Researcher: The target is a YokE-like PH domain-containing protein from Chloroflexota: MATSFAETLDQVIVLFQAAFSHPVILRREERPQVAILEMSGDYGLCQVHLREIWRADGSRKYAYYVLNQSNIIVGFDNAADPRALRLKYGKDFVLHRLELIPHYHTEDKSTIELTQEMDCAAFIAWLKNNLPYVSNSGE

The starting binder is this nanobody, numbered sequentially: QVQLQESGGGLVQPGGSLRLSCAASGDISKFLLTGWYRQSPGKQRELVATIFSSGNTKHVYSVKGRFTISRENAKNAWYLQMNSLKPEDTGVYYCHALPRPLRGSWGQGTQVTVSS

Modelled complex:
């Protein structure tokens, strides 16, 4: 069964609110053909940002950012970035110019590499595994 | 695989100072971040301080003003200067790095004991 946009948005919001301090919904929009969610929060000594766009055709565009003072430490997204497409397709990347392609990048395009596709749960798991942090109220 | 090695731990009296060092096998100027964690007896490993790829440093509230993280890219090393040490700072200190998103790296740990 297909999950509605409202259910999808709510599931991500619940996950984000449970994982991060001071969660803020920066943008929540729901239209017949598209749903958009943008959130920010704190994780340890970093800030995190989430952006999700779901379309009625089943496609999903995402960006998950770990930040310090507005600088991107690492961003995981699947935008059709020409640099990421070139890594996958070489000279043929022009034939794929609109393809969503999972990758990560660092601040100001200094590093970019292909990744597996991510969702909010995978991003949270990645943080816990690679940047462990226990809040003051946790064990 | 990046290898990390701590040094500089030891026994010190309250109010004393120690300087921890971490040496890395890779070019730390390309790391996403480097930092220090610590683990006190009976507790989970907790974050102490981080140097981000931008060069910015941050410290958790409990050590701010007493501890200072720094790095020397030319030596592939970073440090934790610990001043005004308290008994609650006792624990095993681990250097930590995130060279790439796929995998973080940890040192073996160095014991810091603050006791009279």
């Amino acid at each position: 069964m297909a999950t509605s946009f409202a259910e999808t948005l709510d599931q991500v919001i619940v996950l984000f609110q449970a994982a991060f301090s001071h969660p803020v919904i920066l943008r929540r929009e729901e239209r017949p053909q598209v749903a958009i969610l943008e959130m920010s929060g704190d994780y340890g000594l970093c800030q995190v940002h989430l952006r999700e766009i779901w379309r009625a055709d089943g496609s999903r565009k995402y960006a998950y950012y770990v930040l310090n003072q507005s600088n991107i430490i690492v961003g995981f997204d699947n935008a059709a970035d020409p640099r990421a497409l070139r890594l996958k397709y070489g000279k043929d990347f022009v034939l794929h110019r609109l393809e969503l392609i999972p990758h990560y990048h660092t601040e100001d395009k200094s590093t970019i590499e292909l990744t597996q596709e991510m969702d909010c749960a995978a991003f949270i798991a990645w943080l816990k595994n690679n940047l462990p942090y226990v809040s003051n109220s946790g064990e | 695989q990046v290898q990390l090695q701590e040094s500089g731990g030891g026994l010190v009296q309250p109010g004393g100072s120690l300087r921890l060092s971490c040496a890395a096998s890779g070019d730390i100027s390309k790391f996403l971040l480097t930092g220090w964690y610590r683990q006190s007896p009976g507790k989970q490993r907790e974050l102490v301080a981080t140097i981000f790829s931008s060069g910015n440093t941050k410290h958790v509230y409990s050590v701010k003003g007493r501890f200072t993280i720094s790095r020397e890219n030319a030596k592939n090393a970073w440090y934790l200067q610990m001043n005004s040490l308290k008994p609650e700072d006792t624990g095993v200190y681990y250097c930590h790095a995130l060279p790439r998103p796929l995998r973080g790296s940890w040192g073996q740990g160095t014991q810091v004991t603050v006791s009279s």

Modeller: All structures and binding effects here are computed predictions, not laboratory measurements.

Researcher: What do the binder mutations Phe52 to Leu and Leu102 to Gln do to the strength of the complex?

Modeller: They are predicted to weaken it greatly. Phe52, in CDR2, rests against target Leu45, Cys46, Asn68 and Ile73, while Leu102, in CDR3, only grazes the target. The candidate cannot be placed reliably, so its contacts are unknown.

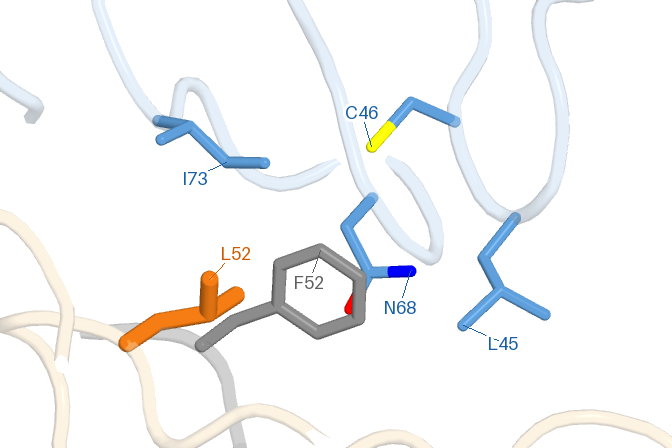
Phe52 to Leu, with the old side chain gray, the new one orange, and target Leu45, Cys46, Asn68 and Ile73 blue. Dashes in these pictures mark polar contacts in a single prediction; a bond that most other predictions lack is treated as absent in the text.

Researcher: Quick check on Asn56 to Asp: gain, loss, or wash?

Modeller: A predicted gain, and this becomes the working design. Asn56 hydrogen-bonds to target Asn68 and Gln69. Asp keeps only the Asn68 bond, but binder Lys58 now bonds to Asn68 too. The negative charge may help position that lysine.

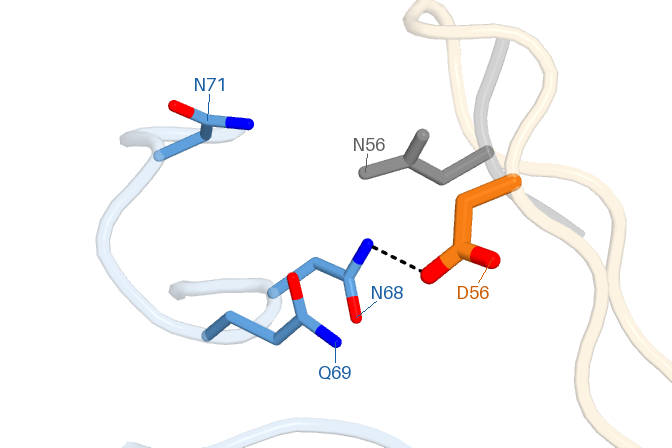
Asn56 to Asp beside target Asn68, Gln69 and Asn71.

Researcher: Would Thr50 to Val make it bind any differently?

Modeller: Yes, more weakly in the prediction. Valine turns a glancing contact with target Leu45 into packing, but binder Phe52 loses Leu45, and binder Gly104 loses its backbone bond to target Asn130. These losses may outweigh the added hydrophobic contact.

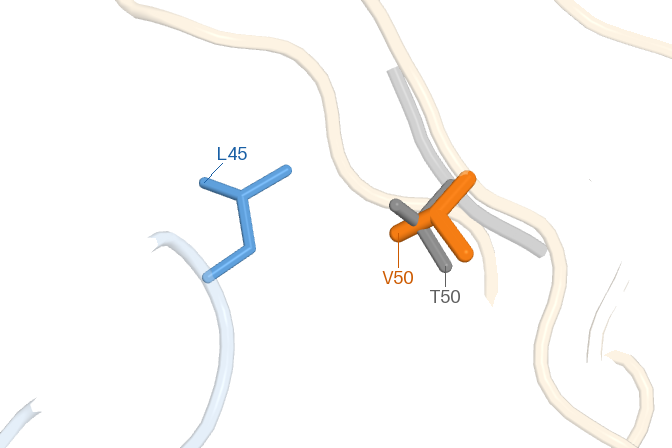
Thr50 to Val beside target Leu45.

Researcher: What happens to affinity with Thr34 to Met, Phe52 to Tyr and Asp56 to Asn?

Modeller: Predicted affinity falls. Tyrosine preserves the ring's packing and adds a hydrogen bond to target Leu45's backbone, while position 34 makes no lasting contact either way. Binder Lys58 loses its bond to target Asn68, so undoing Asp56 may contribute.

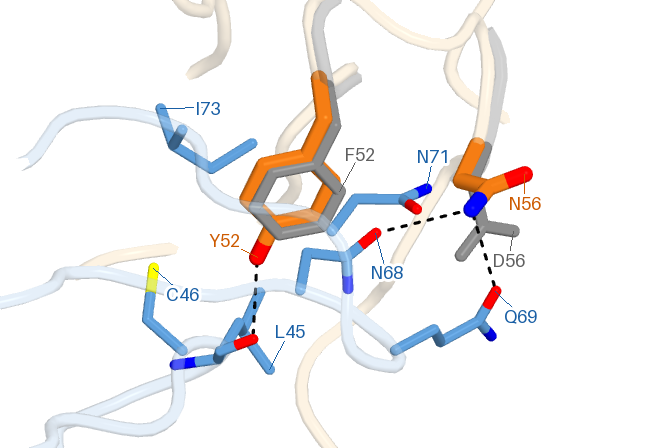
Phe52 to Tyr and Asp56 to Asn near target Leu45, Asn68, Gln69 and Ile73.

Researcher: Are Leu33 to Ile and Lys58 to Met likely to strengthen binding?

Modeller: No, they are expected to weaken it sharply. Position 33, in CDR1, still meets target Leu131. Methionine lies against target Leu45 and Cys46 but cannot replace lysine's hydrogen bond. The binder shifts, and its framework Leu47 leaves target Leu45 and Tyr133.

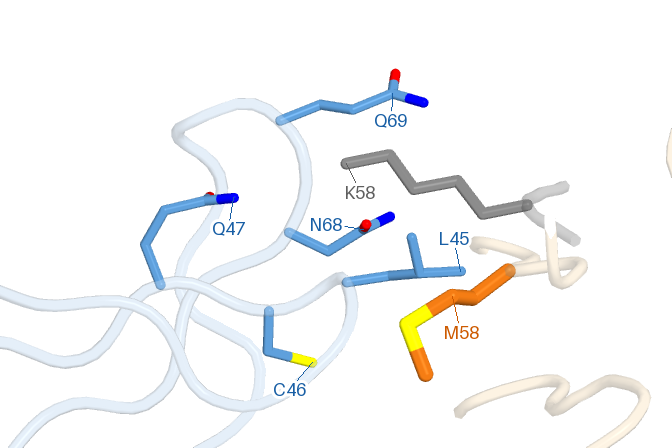
Lys58 to Met near target Leu45, Cys46 and Asn68.

Researcher: What do Phe52 to Trp and Arg100 to Thr do to the complex?

Modeller: They weaken it greatly in the model. The bulkier ring loses target Leu45, and the short threonine, in CDR3, loses arginine's hydrogen bond and packing with target Thr111. Bonds to target Asn68 and Asn130 also disappear elsewhere.

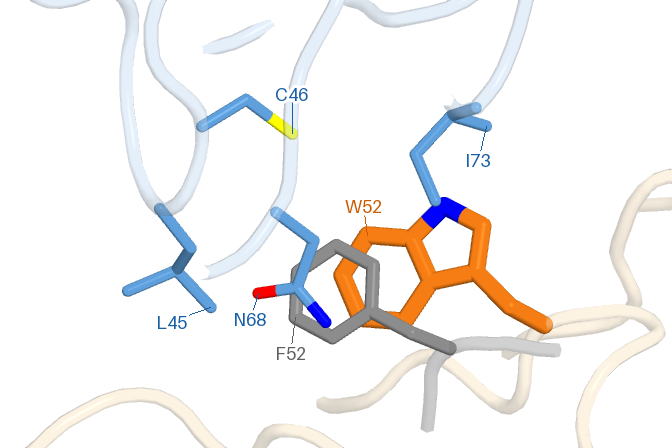
Phe52 to Trp among target Leu45, Cys46, Asn68 and Ile73.

Researcher: Arg100 to His with Pro101 to Arg: gain, loss, or wash?

Modeller: A computed gain, and both join the working design. His100 stays against target Thr111, trading the hydrogen bond there for a backbone bond to target Tyr104. Position 101 remains peripheral, but binder Leu102 gains a backbone bond to target Trp126, and binder Leu32 reaches target Ile73. Removing proline may let the loop settle differently, though neither mutation is tested alone.

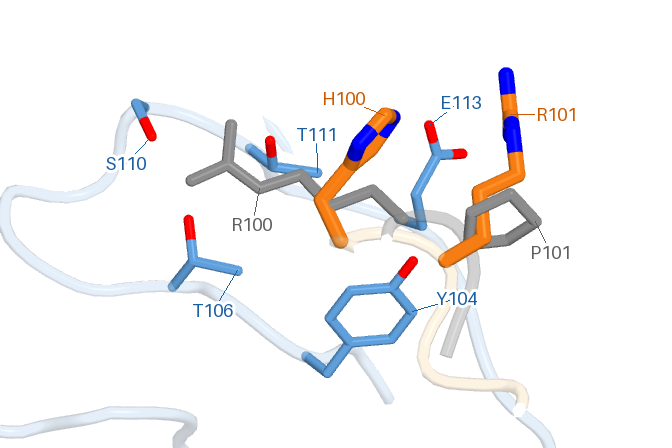
Arg100 to His and Pro101 to Arg near target Tyr104, Thr111 and Glu113.

Researcher: Would Leu33 to Lys, Phe52 to Leu and His96 to Phe change binding?

Modeller: Yes, it is predicted to be far weaker. Without a trustworthy placement, contacts cannot explain why, although phenylalanine's side chain cannot reproduce the hydrogen bond from His96 to target Asn130's backbone.

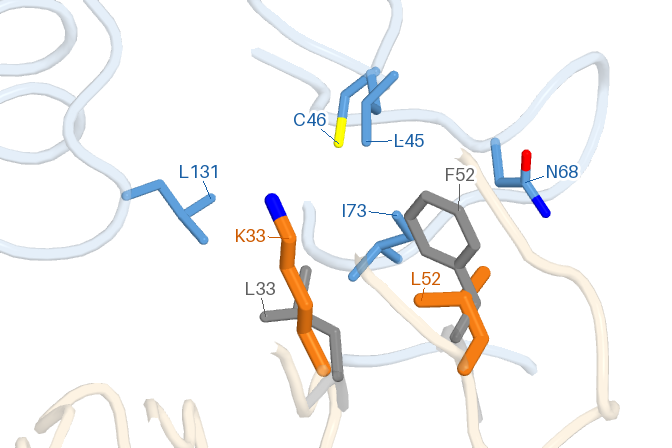
Phe52 to Leu and Leu33 to Lys, overlaid on the earlier pose, near target Leu45, Ile73 and Leu131.

Researcher: What happens to affinity with Leu98 to Val and His100 to Asn?

Modeller: Modelled affinity falls steeply. Valine keeps target Leu131 but loses Trp126, and asparagine keeps the backbone bond to target Tyr104 but loses Thr111. Binder Leu32 also loses its packing. The smaller side chains probably lack the necessary reach.

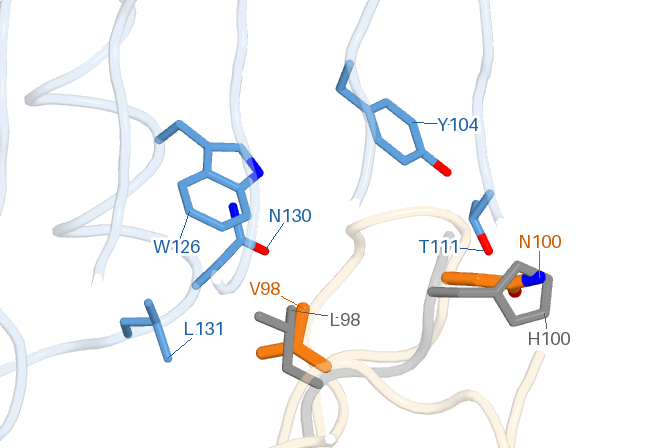
Leu98 to Val and His100 to Asn near target Tyr104, Thr111, Trp126 and Leu131.

Researcher: Are Phe52 to Ile, Lys58 to Leu and Arg103 to Gln likely to strengthen binding?

Modeller: No, the prediction is much weaker binding. Of the ring's partners, isoleucine retains only target Ile73. Leucine touches target Asn68 without hydrogen-bonding, and position 103 stays marginal. The binder moves, pulling its Leu47 off target Leu45 and Tyr133.

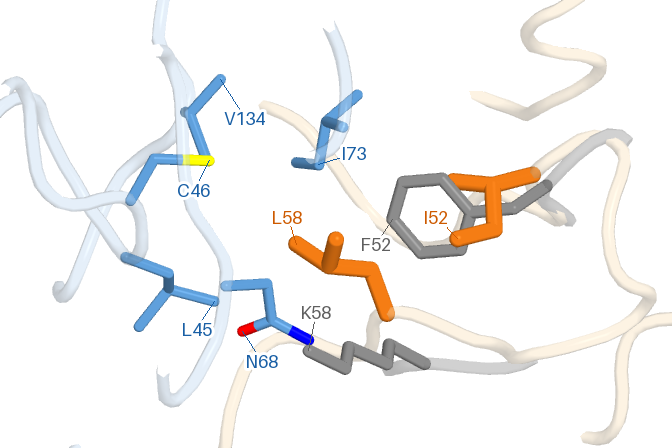
Lys58 to Leu and Phe52 to Ile near target Leu45, Asn68 and Ile73, with the old binder overlaid on the new pose.

Researcher: What does Arg103 to Lys do to the strength of the complex?

Modeller: Nothing notable is predicted, so arginine stays. Both positive side chains merely brush target Asn130, and binder His100's loss of contact with target Thr111 carries no evident cost.

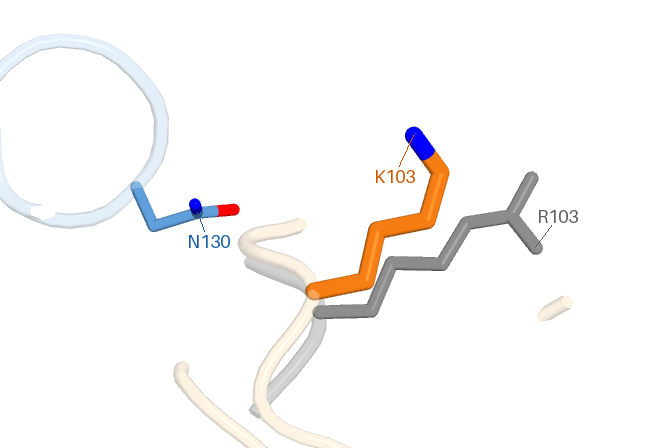
Arg103 to Lys beside target Asn130.

Researcher: Leu33 to Arg, Lys58 to Gly and Arg101 to Ser: gain, loss, or wash?

Modeller: A predicted wash, so none is kept. Arg33 still meets target Leu131, and position 101 stays peripheral. Glycine gives up the bond to target Asn68 and most contact with Leu45, which binder Thr50 picks up, perhaps compensating. Lys58 thus seems dispensable in this combination.

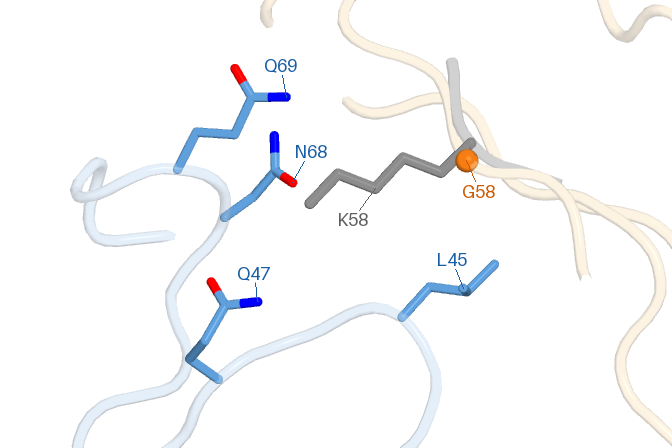
Lys58 to Gly near target Leu45, Gln47, Asn68 and Gln69.

Researcher: Would His100 to Lys, Arg101 to Lys and Gly104 to Ser make it bind differently?

Modeller: Yes, more strongly in the model, and all three enter the working design. The lysines preserve their predecessors' contacts. Serine keeps glycine's backbone bond to target Asn130, packs against that helix residue, and adds a hydrogen bond to its backbone. That plausibly explains the gain, but serine's effect is not isolated.

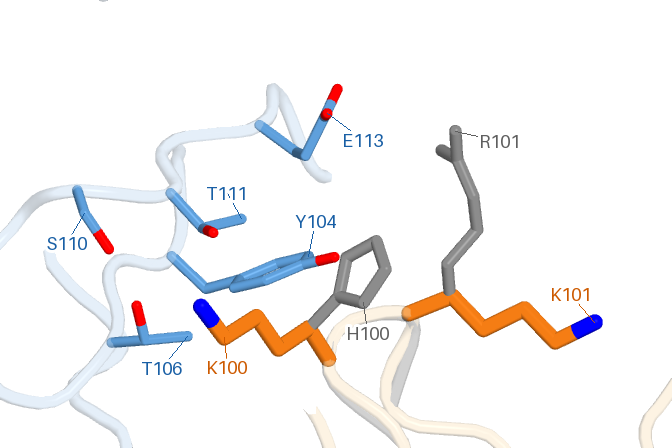
His100 to Lys and Arg101 to Lys near target Tyr104, Thr111 and Glu113.

Researcher: What happens to affinity with Leu33 to Lys, Lys58 to Leu and Leu102 to Ile?

Modeller: Computed affinity drops sharply. Leu102 by now nestles among target Val74, Phe76, Tyr104 and Trp126; isoleucine exchanges Val74 for Glu113. Lys33 retains target Leu131, but Leu58 cannot bond to target Asn68. The binder shifts, and its Leu47 and Val60 leave target Leu45.

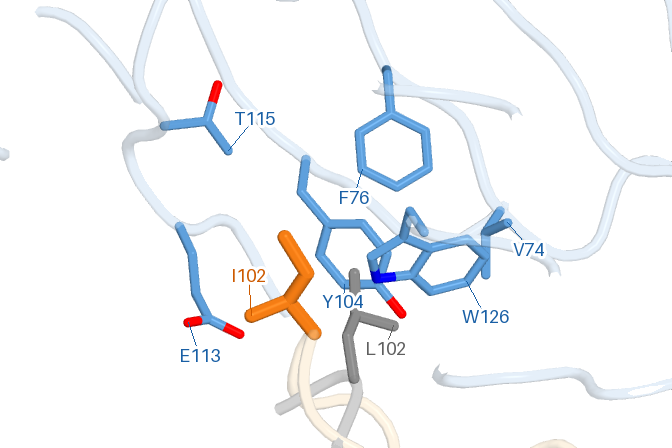
Leu102 to Ile among target Val74, Phe76, Tyr104, Glu113 and Trp126.

Researcher: Are Leu32 to Ile and Phe52 to Val likely to strengthen binding?

Modeller: No, they are expected to weaken it. Position 32 trades target Ile73 for Glu107, and valine reaches only Ile73. Binder Asp56 and Lys58 both lose their bonds to target Asn68, suggesting the ring helps support that network. A new salt bridge from binder Lys100 to target Glu107 apparently cannot compensate.

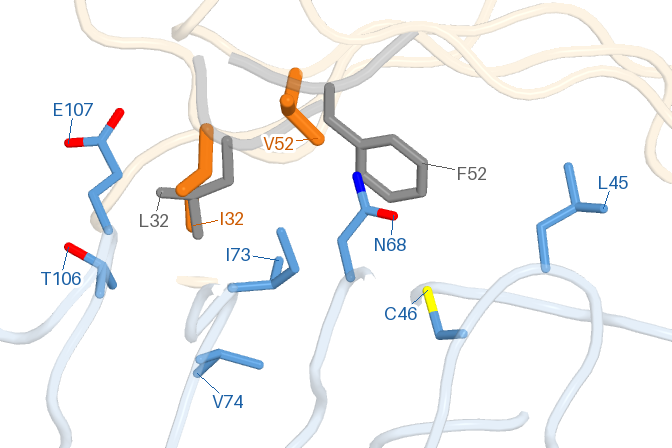
Leu32 to Ile and Phe52 to Val near target Asn68, Ile73, Thr106 and Glu107.

Researcher: What does Ser104 to Leu do to the complex?

Modeller: It is predicted to weaken it. Leucine still touches target Asn130 but loses both hydrogen bonds. Binder Leu98 also loses target Leu131, and binder Leu102 its bond to target Trp126, so the added bulk may displace CDR3.

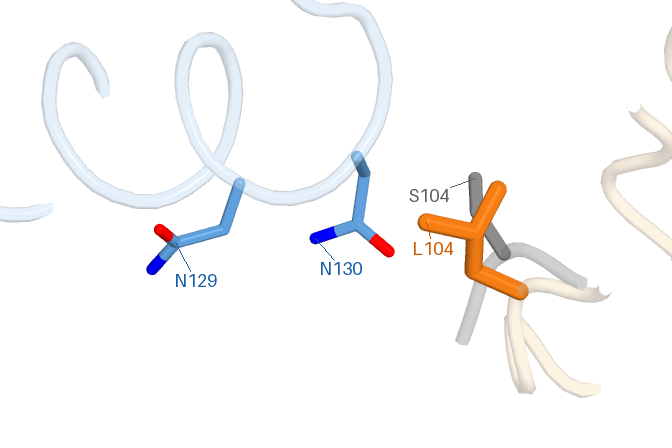
Ser104 to Leu beside target Asn129 and Asn130.

Researcher: Which design comes out best overall?

Modeller: The one carrying Asp56, Lys100, Lys101 and Ser104, predicted to bind far better than the start, with a confidently modelled interface: QVQLQESGGGLVQPGGSLRLSCAASGDISKFLLTGWYRQSPGKQRELVATIFSSGDTKHVYSVKGRFTISRENAKNAWYLQMNSLKPEDTGVYYCHALPKKLRSSWGQGTQVTVSS

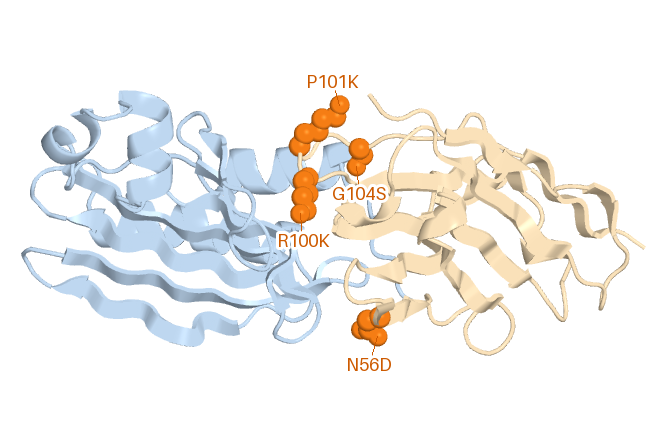
The final complex, with the target pale blue, the binder pale orange and side chains differing from the start as orange spheres.

Researcher: What does this target want from a binder?

Modeller: The predictions favor hydrophobic side chains with sufficient reach: Phe52 against target Cys46, Asn68 and Ile73, Leu98 against target Trp126 and Leu131, and Leu102 in the target's aromatic cluster. In the framework, Leu47 and Val60 cover target Leu45, while Tyr37 and Trp106 hold target Pro132.

They also favor hydrogen bonds: Asp56 and Lys58 with target Asn68, position 100's backbone with target Tyr104, and His96 and a small, polar Ser104 with target Asn130.

They disfavor valine at binder position 50 and leucine at 104. Every candidate that replaces Phe52, shortens Leu98, or puts methionine or leucine at 58 also fares worse, though always alongside other mutations, so those cautions are less certain.